The target was the putative HTH-type transcriptional regulator YwoH from Bacillales.

Target sequence: MNPIIHELFQKSRLLSKELNQALKKHDLFAAQWTVIYCIFQHGEMTLTQIWKYLNVEAPTITRTVNRLEQMGWLETREGKDRREKNVRLTERAIVELAEISQTIIQFEDNALKNLTEEEEKLLMNLLKKI

Starting nanobody, numbered sequentially along the chain: QWQLVESGGGLVQAGGSLRLSCTASGFTFIPLAMGWYRQTAGNEREWVALIARGGYSDYADSVKGRFTISRDNAKNTVYLQMNSLKPEDTAVYYCTALDRDEFGPLRFYWGQGTPVTVSS

Structure prediction before any mutation:
Amino acid sequence: MNPIIHELFQKSRLLSKELNQALKKHDLFAAQWTVIYCIFQHGEMTLTQIWKYLNVEAPTITRTVNRLEQMGWLETREGKDRREKNVRLTERAIVELAEISQTIIQFEDNALKNLTEEEEKLLMNLLKKI
Amino acid sequence: QWQLVESGGGLVQAGGSLRLSCTASGFTFIPLAMGWYRQTAGNEREWVALIARGGYSDYADSVKGRFTISRDNAKNTVYLQMNSLKPEDTAVYYCTALDRDEFGPLRFYWGQGTPVTVSS
């Protein structure tokens, strides 16, 4: 295996593990946060838009969104197509993002602490080429 | 064009009270949430309290029971009533608003900050 690809997989698993630990105090998993953040960045999205953007299987996104709705993070409504659900953050989610964002910033600062600002920019550009 | 104008900061003795206010203008709609962060020298901004347009509010654990956030949507103003102040509450308090175009992403907007000093 190419060492770059191997390293990417190892770092992804490590970051997911560390993010799950950081999010325990918020009663969230990394996978749930990924969905919340996706909707935060893009606004209201359909289930189709979410699973395509995240590169995650549609049934997995449906279960995650349903769970987050039960927890009070998301609300859904039917679009004109009954198979198309529109998903958005609740008012609770918008307010709770303030505390969770502090946790996320601390996680990100620790994860990237050995990189300069220029190295972060370069890394992002190189990742986008893959 | 948007503005967040803060007032109410100052010097107060421990155990005292202050009321901060922040008026939003130049936003197309009433912001989805408004509230307060604070920053001490050499540290990152920390969340204090937020209140959504519909009235749902929440607080950092360090201020629960002492601080009360409220908003007047007609005046587009948020208030932070700070009671039982401690020296640890000394910081620059920043008003924030969370808003978006209809269905777009949420954005944080920041005021200039108002200093609060709590003397022992």
């Amino acid at each position: 295996m190419n060492p770059i690809i191997h390293e990417l997989f190892q770092k992804s698993r490590l970051l997911s593990k560390e993010l799950n630990q950081a999010l325990k105090k918020h009663d969230l998993f990394a996978a749930q946060w990924t969905v919340i953040y996706c909707i935060f960045q893009h606004g209201e999205m359909t289930l189709t838009q979410i699973w395509k953007y995240l590169n995650v299987e549609a049934p997995t996104i449906t279960r995650t969104v349903n769970r987050l709705e039960q927890m009070g993070w998301l609300e859904t409504r039917e679009g004109k197509d009954r198979r198309e659900k529109n998903v958005r953050l609740t008012e609770r989610a918008i307010v709770e993002l303030a505390e969770i964002s502090q946790t996320i910033i601390q996680f990100e600062d620790n994860a990237l602490k050995n990189l300069t600002e220029e190295e972060e920019k370069l890394l992002m550009n190189l990742l986008k080429k893959i | 064009q948007w503005q967040l104008v803060e007032s109410g900061g100052g010097l107060v003795q421990a155990g005292g009270s202050l009321r901060l206010s922040c008026t939003a203008s130049g936003f197309t709609f009433i912001p989805l949430a408004m509230g307060w962060y604070r920053q001490t020298a050499g540290n990152e901004r920390e969340w204090v309290a937020l209140i959504a347009r519909g009235g749902y509010s929440d607080y950092a654990d360090s201020v629960k029971g002492r601080f009360t956030i409220s908003r007047d949507n007609a005046k587009n103003t948020v208030y932070l009533q700070m009671n039982s102040l401690k020296p640890e509450d000394t910081a620059v308090y920043y008003c924030t608003a969370l808003d978006r175009d209809e269905f777009g992403p949420l954005r944080f907007y920041w005021g200039q900050g108002t200093p609060v000093t709590v003397s022992s």

All structures and binding effects described here, however plausible, were computed rather than measured.

The first variant combined the nanobody substitutions p.Ala52His and p.Leu98Met and was predicted to be deleterious relative to the starting design. Binder Ala52 in CDR2 had rested against target Glu91, while Leu98 in CDR3 had only grazed target Ile94. The variant could not be placed reliably on the target, and the effects of its two substitutions could not be separated.

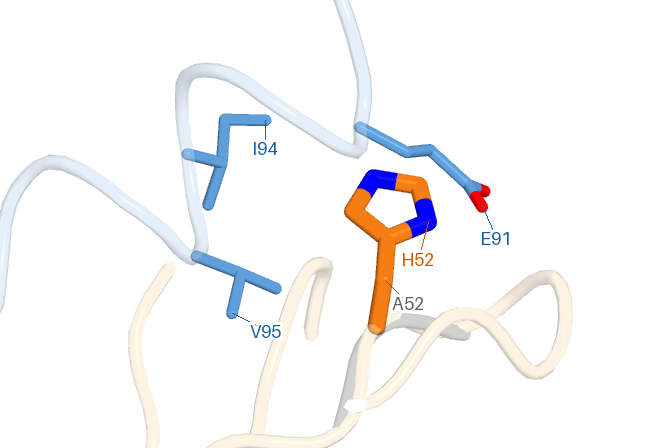
The overlay shows p.Ala52His near target Glu91, Ile94 and Val95, with the old side chain gray, the new one orange and target residues blue. The close-ups each come from a single predicted structure, whose polar contacts are dashed; only those that persist from model to model count as bonds in the text.

Pairing p.Ala33Ser with p.Leu50Phe was also predicted to be deleterious. Binder Ala33 in CDR1 had lightly touched target Ile94, and Leu50 in CDR2 had lain against target Val95 and Ala98. No dependable binding geometry emerged. A rigid phenyl ring may have fitted these small helical residues poorly, although the polar serine could also have been responsible.

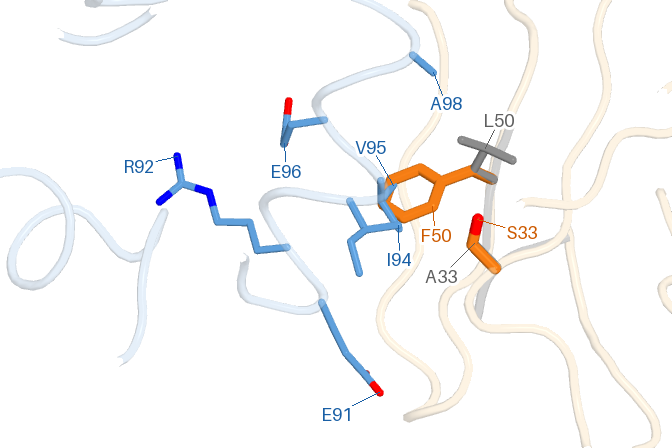
Substitutions p.Ala33Ser and p.Leu50Phe are overlaid on the original residues near target Ile94, Val95 and Ala98.

In CDR3, p.Asp99Leu was predicted to be neutral. Neither aspartate nor leucine made a persistent target contact, which may explain why removing the charge mattered little. Neighbouring binder Leu98 gained packing against target Phe40 without a net advantage, and the starting design remained the running best.

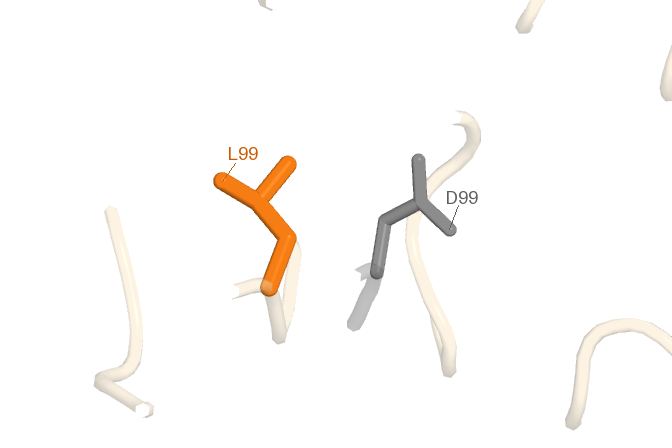
Substitution p.Asp99Leu is shown with no target residue near enough to be drawn.

At the adjacent CDR3 position, p.Arg100Tyr was predicted to be beneficial. The arginine had made no lasting contact, whereas the tyrosine lay against target Gly43, Arg88 and Ile94 and hydrogen-bonded to the backbone of target Leu89. An uncharged ring with a hydroxyl probably suited a site that offered both packing surface and an accessible backbone beside a positive residue. Elsewhere, binder Leu32 gained packing on target Glu91, binder Arg53 formed a salt bridge with that glutamate, and binder Tyr56 settled against target Glu96. This variant became the running best, and Tyr100 was carried forward.

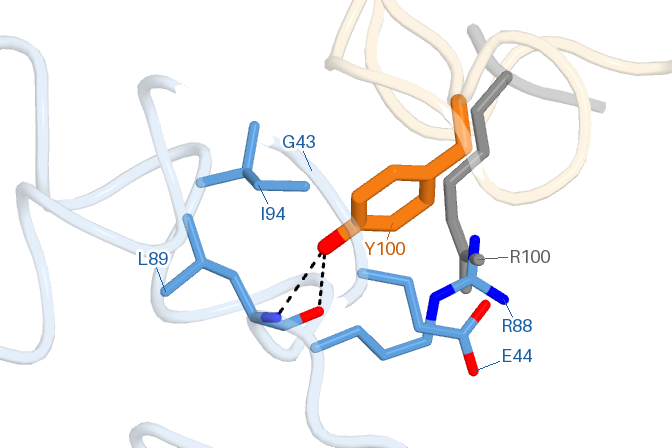
Substitution p.Arg100Tyr is shown as an overlay among target Gly43, Arg88, Leu89 and Ile94.

On this background, p.Ala52Leu was predicted to be strongly deleterious. Binder Ala52 had sat against target Glu91, and the leucine variant had no well-defined bound position. The space beside the target helix probably accommodated a methyl group but not a larger, branched side chain.

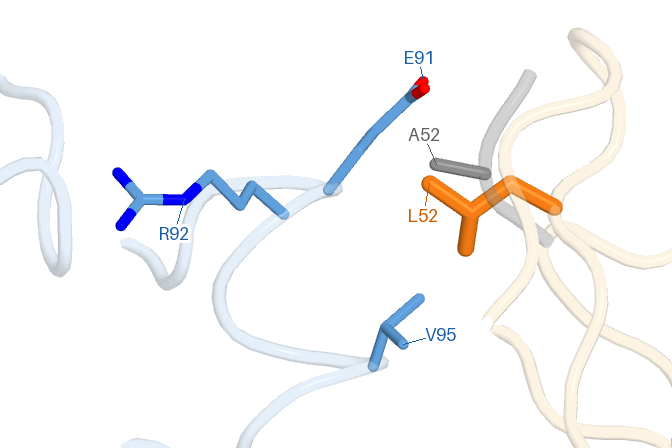
Substitution p.Ala52Leu appears beside target Glu91, Arg92 and Val95.

A deleterious effect was predicted for p.Tyr56Gln in CDR2. The tyrosine had spanned target Arg92, Val95 and Glu96 and hydrogen-bonded to Glu96, but glutamine retained only the packing on Arg92. Although it can form hydrogen bonds, the flexible amide side chain apparently could not replace a broad ring lying along the helix.

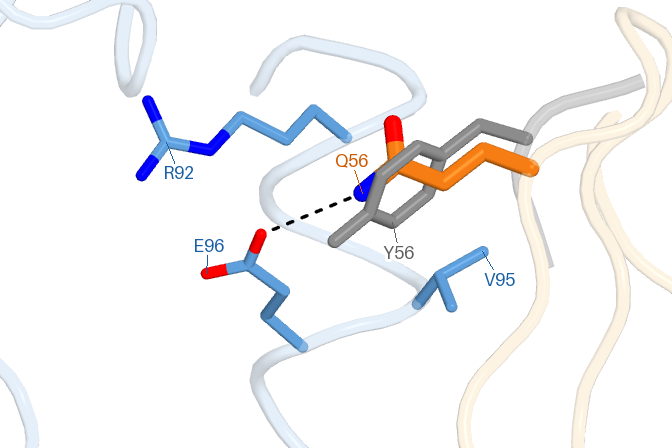
Target Arg92, Val95 and Glu96 are drawn around p.Tyr56Gln.

The variant carrying p.Ala52Lys and p.Tyr56Trp was predicted to be strongly deleterious. In the running best, these CDR2 positions had contacted target Glu91, Arg92, Val95 and Glu96, but the new contacts could not be established. Lysine might in principle have paired with the nearby glutamate, yet both substitutions added bulk, and either could have crowded the helix.

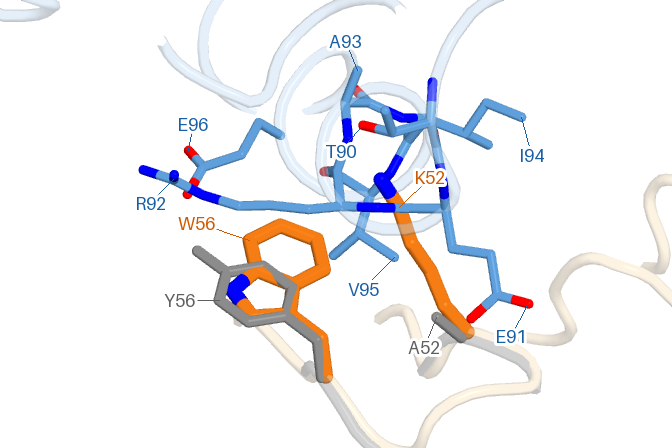
An overlay shows p.Ala52Lys and p.Tyr56Trp along target residues Thr90 to Glu96.

Together, the CDR3 substitutions p.Tyr100Ala and p.Gly104Thr were predicted to be strongly deleterious. Alanine lost the tyrosine's packing and its hydrogen bond to target Leu89. Binder Gly104 had brushed target His42, Gly43 and Glu44, and threonine found no consistent contact there. Binder Leu32 also lost its packing on target Glu91 and Ile94. Removal of the ring was a plausible cause, although replacing glycine could also have altered the loop.

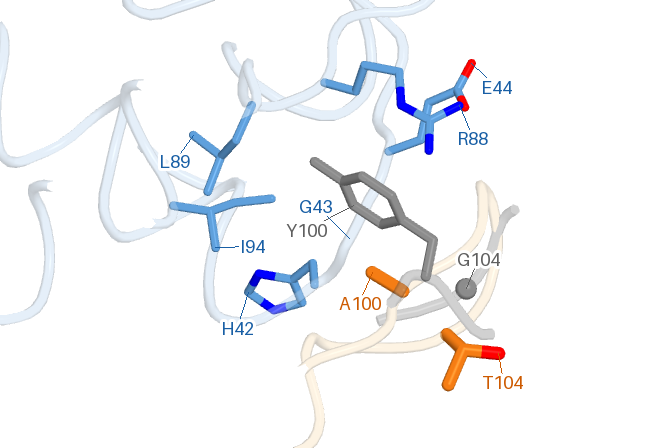
Substitutions p.Tyr100Ala and p.Gly104Thr appear with target His42, Gly43, Glu44, Arg88, Leu89 and Ile94.

For p.Leu32Asn with p.Ala52Ser, the prediction was again strongly deleterious. Binder Leu32 in CDR1 had leaned on target Glu91 and Ile94, and binder Ala52 on the same glutamate. No reliable complex was obtained. Both substitutions put polar groups where nonpolar ones had packed, so either may have disturbed this patch.

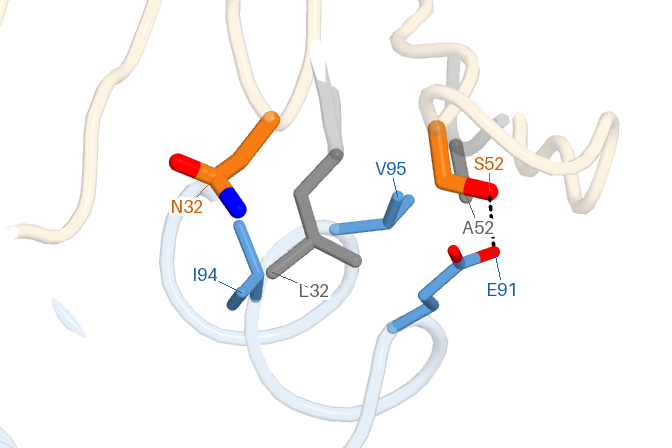
Substitutions p.Leu32Asn and p.Ala52Ser are shown near target Glu91, Ile94 and Val95.

The single substitution p.Leu50Tyr was predicted to be strongly deleterious. Binder Leu50 had contacted target Val95 in the running best, while the tyrosine variant's placement was uncertain. Taken with the earlier variant containing Phe50, this suggested that an aromatic ring was too large or rigid for this CDR2 position.

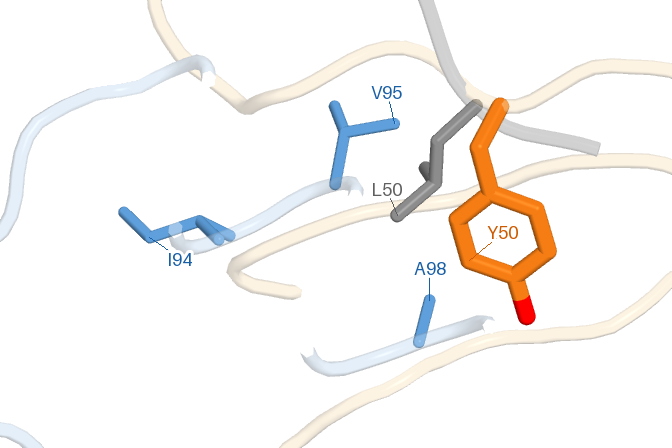
Target Ile94, Val95 and Ala98 are drawn beside p.Leu50Tyr.

Combining p.Leu32Asn with p.Tyr56Glu was predicted to be strongly deleterious. The original binder residues had covered much of the target helix from Glu91 to Glu96, and their replacements yielded no trustworthy binding geometry. Both removed nonpolar surface, and the new glutamate may also have been repelled by target Glu96, but their contributions were not resolved.

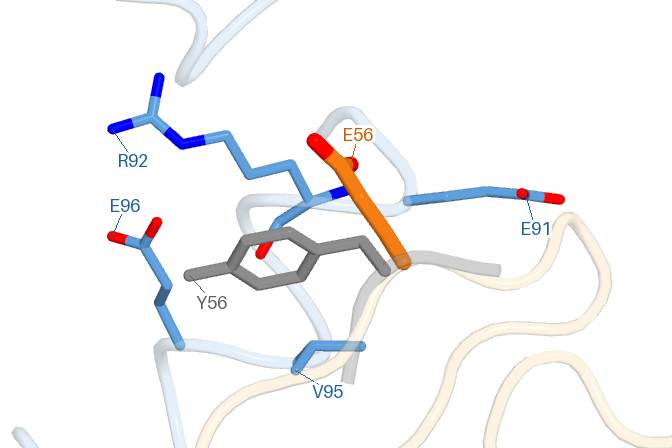
Substitution p.Tyr56Glu is shown with target Glu91, Arg92, Val95 and Glu96.

A neutral outcome was predicted for p.Leu32Arg with p.Phe103Gly. Binder Arg32 preserved the packing on target Glu91 and Ile94 and added a salt bridge to Glu91, but brought its positive charge close to target Arg88. In CDR3, glycine gave up the phenylalanine's contact with target Arg77. These gains and losses may have cancelled, and the running best was unchanged.

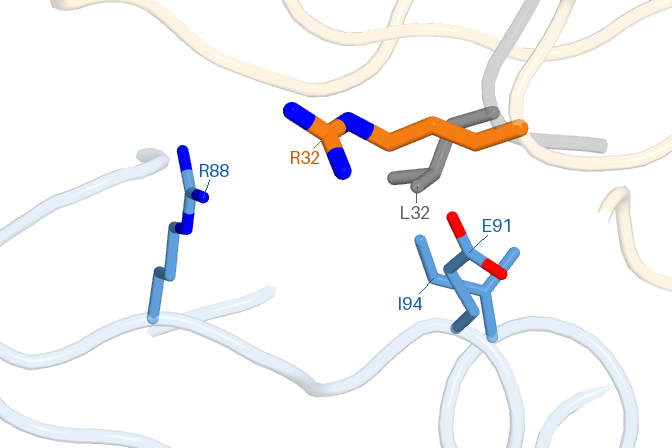
Substitution p.Leu32Arg appears among target Arg88, Glu91 and Ile94.

The pair p.Arg53Tyr and p.Tyr100Thr was predicted to be strongly deleterious. It removed the CDR2 charge that had paired with target Glu91 and the CDR3 side chain that had reached target Gly43, Arg88, Leu89 and Ile94. The variant could not be positioned with confidence, and either loss could have contributed.

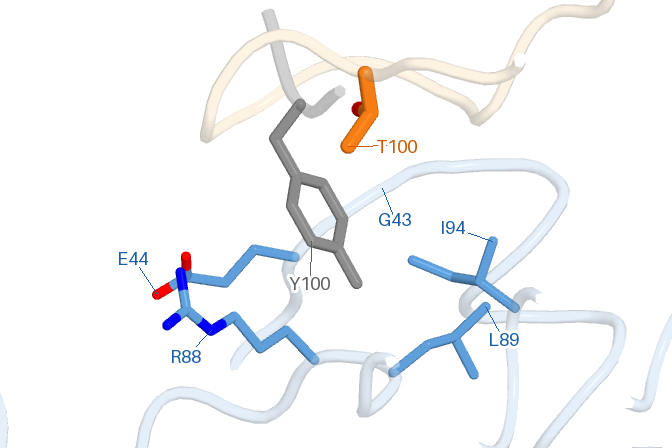
Target Gly43, Arg88, Leu89 and Ile94 are drawn around p.Tyr100Thr.

Introduced alone, p.Ala52Tyr was predicted to be strongly deleterious. Where alanine had fitted against target Glu91, tyrosine gave no credible bound arrangement. This agreed with the leucine result in suggesting little room at binder position 52.

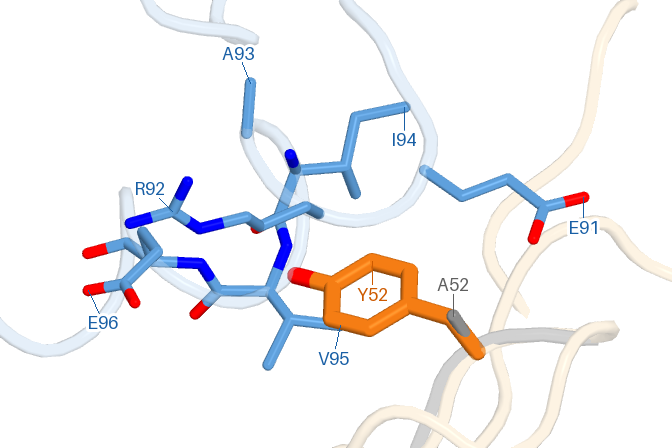
An overlay shows p.Ala52Tyr beside target residues Glu91 to Glu96.

In CDR1, p.Leu32Tyr was likewise predicted to be strongly deleterious. Leucine had rested on target Glu91 and Ile94, but the tyrosine's contacts could not be determined. Because arginine had preserved that packing, the difficulty probably lay in the width and rigidity of the ring more than in side-chain length.

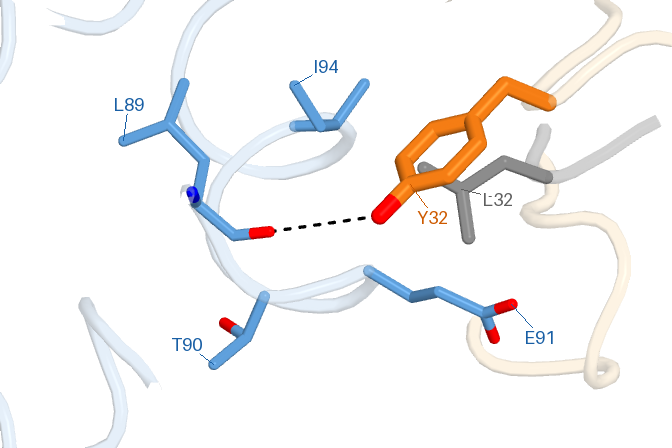
Substitution p.Leu32Tyr is shown near target Leu89, Thr90, Glu91 and Ile94.

The prediction for p.Tyr100Glu was deleterious. Glutamate only skimmed target Arg88 and reproduced neither the tyrosine's packing nor its bond to the target backbone. Target Glu91 lost its contacts with binder Leu32 and Arg53, while target Ile94 exchanged packing from binder Leu106 for packing from binder Leu98. A complementary charge near the target arginine thus appeared insufficient to replace the ring.

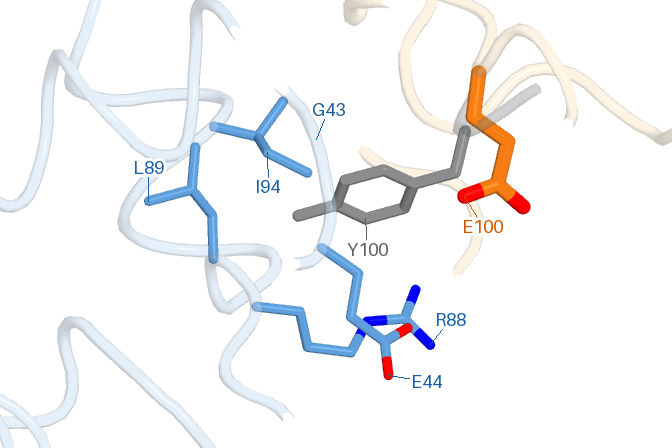
Substitution p.Tyr100Glu appears with target Gly43, Glu44, Arg88, Leu89 and Ile94.

The variant combining p.Asp58Asn and p.Phe103Gly was predicted to be strongly beneficial. Binder Asp58 in CDR2 had sat close to the negatively charged target Glu96 and Glu99, whereas asparagine hydrogen-bonded to Glu99. In CDR3, packing by Phe103 on target Arg77 gave way to light contact between Gly103 and target Gly43 and Glu44. Relief of charge repulsion by a similarly sized amide was a plausible explanation, particularly as the earlier variant containing Gly103 had been predicted to be neutral. Neither substitution was tested alone, however, and both were carried forward.

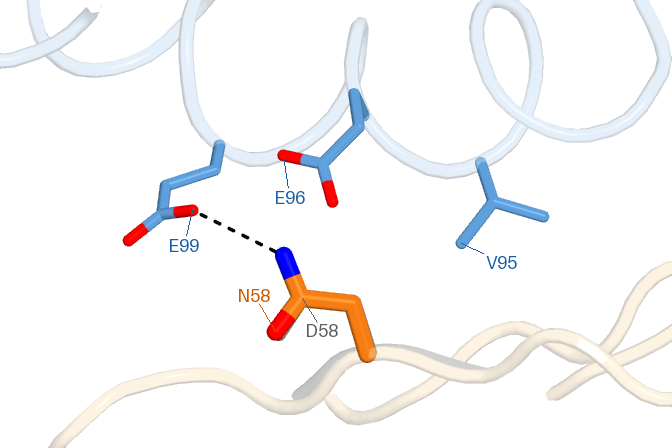
Target Val95, Glu96 and Glu99 are drawn beside p.Asp58Asn.

This variant was the best overall, differing from the starting design by p.Asp58Asn, p.Arg100Tyr and p.Phe103Gly. It was predicted to bind far better than the start, with moderate confidence in the modelled interface.

Final nanobody sequence: QWQLVESGGGLVQAGGSLRLSCTASGFTFIPLAMGWYRQTAGNEREWVALIARGGYSNYADSVKGRFTISRDNAKNTVYLQMNSLKPEDTAVYYCTALDYDEGGPLRFYWGQGTPVTVSS

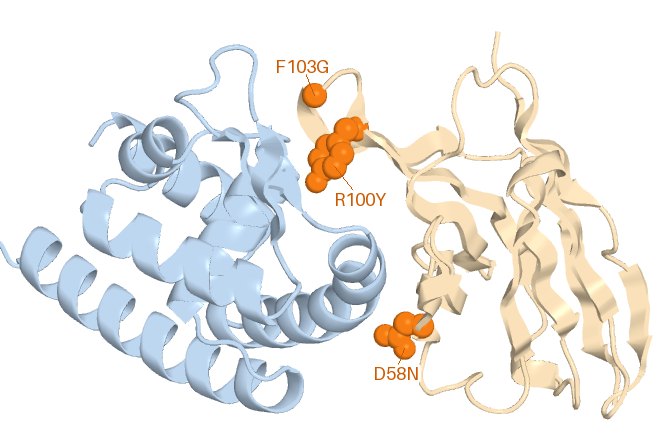
The final complex shows the target in pale blue and the binder in pale orange, with side chains that differ from the start as orange spheres.

Overall, the predictions favored a binder that fitted closely along the target helix from Glu91 to Glu99. Around target Glu91, they favored a nonaromatic packing residue such as leucine at binder position 32, a small alanine at 52, a salt bridge from Arg53 and a backbone hydrogen bond from Gly54. Near target Val95 and Glu96, they favored an aliphatic Leu50 and an aromatic, hydrogen-bonding Tyr56 in the binder. Tyrosine was also preferred at binder position 100, where it extended the interface to target Gly43 and the Arg88–Leu89 strand. Beside target Glu99, the preferred binder residue was an uncharged Asn58, at least in combination with Gly103. The final model also placed binder Trp47 against target Ala98 and Glu99, paired binder Lys64 with Glu99, and packed binder Leu98, Pro105 and Leu106 on the target patch of Phe40, His42 and Ile94, although no variant isolated these roles.

The predictions disfavored added bulk at binder position 52, aromatic rings at 32 or 50, and replacement of Tyr56 or Tyr100. More tentatively, they disfavored small polar residues at 32 or 52 and negative charge facing target Glu96 and Glu99.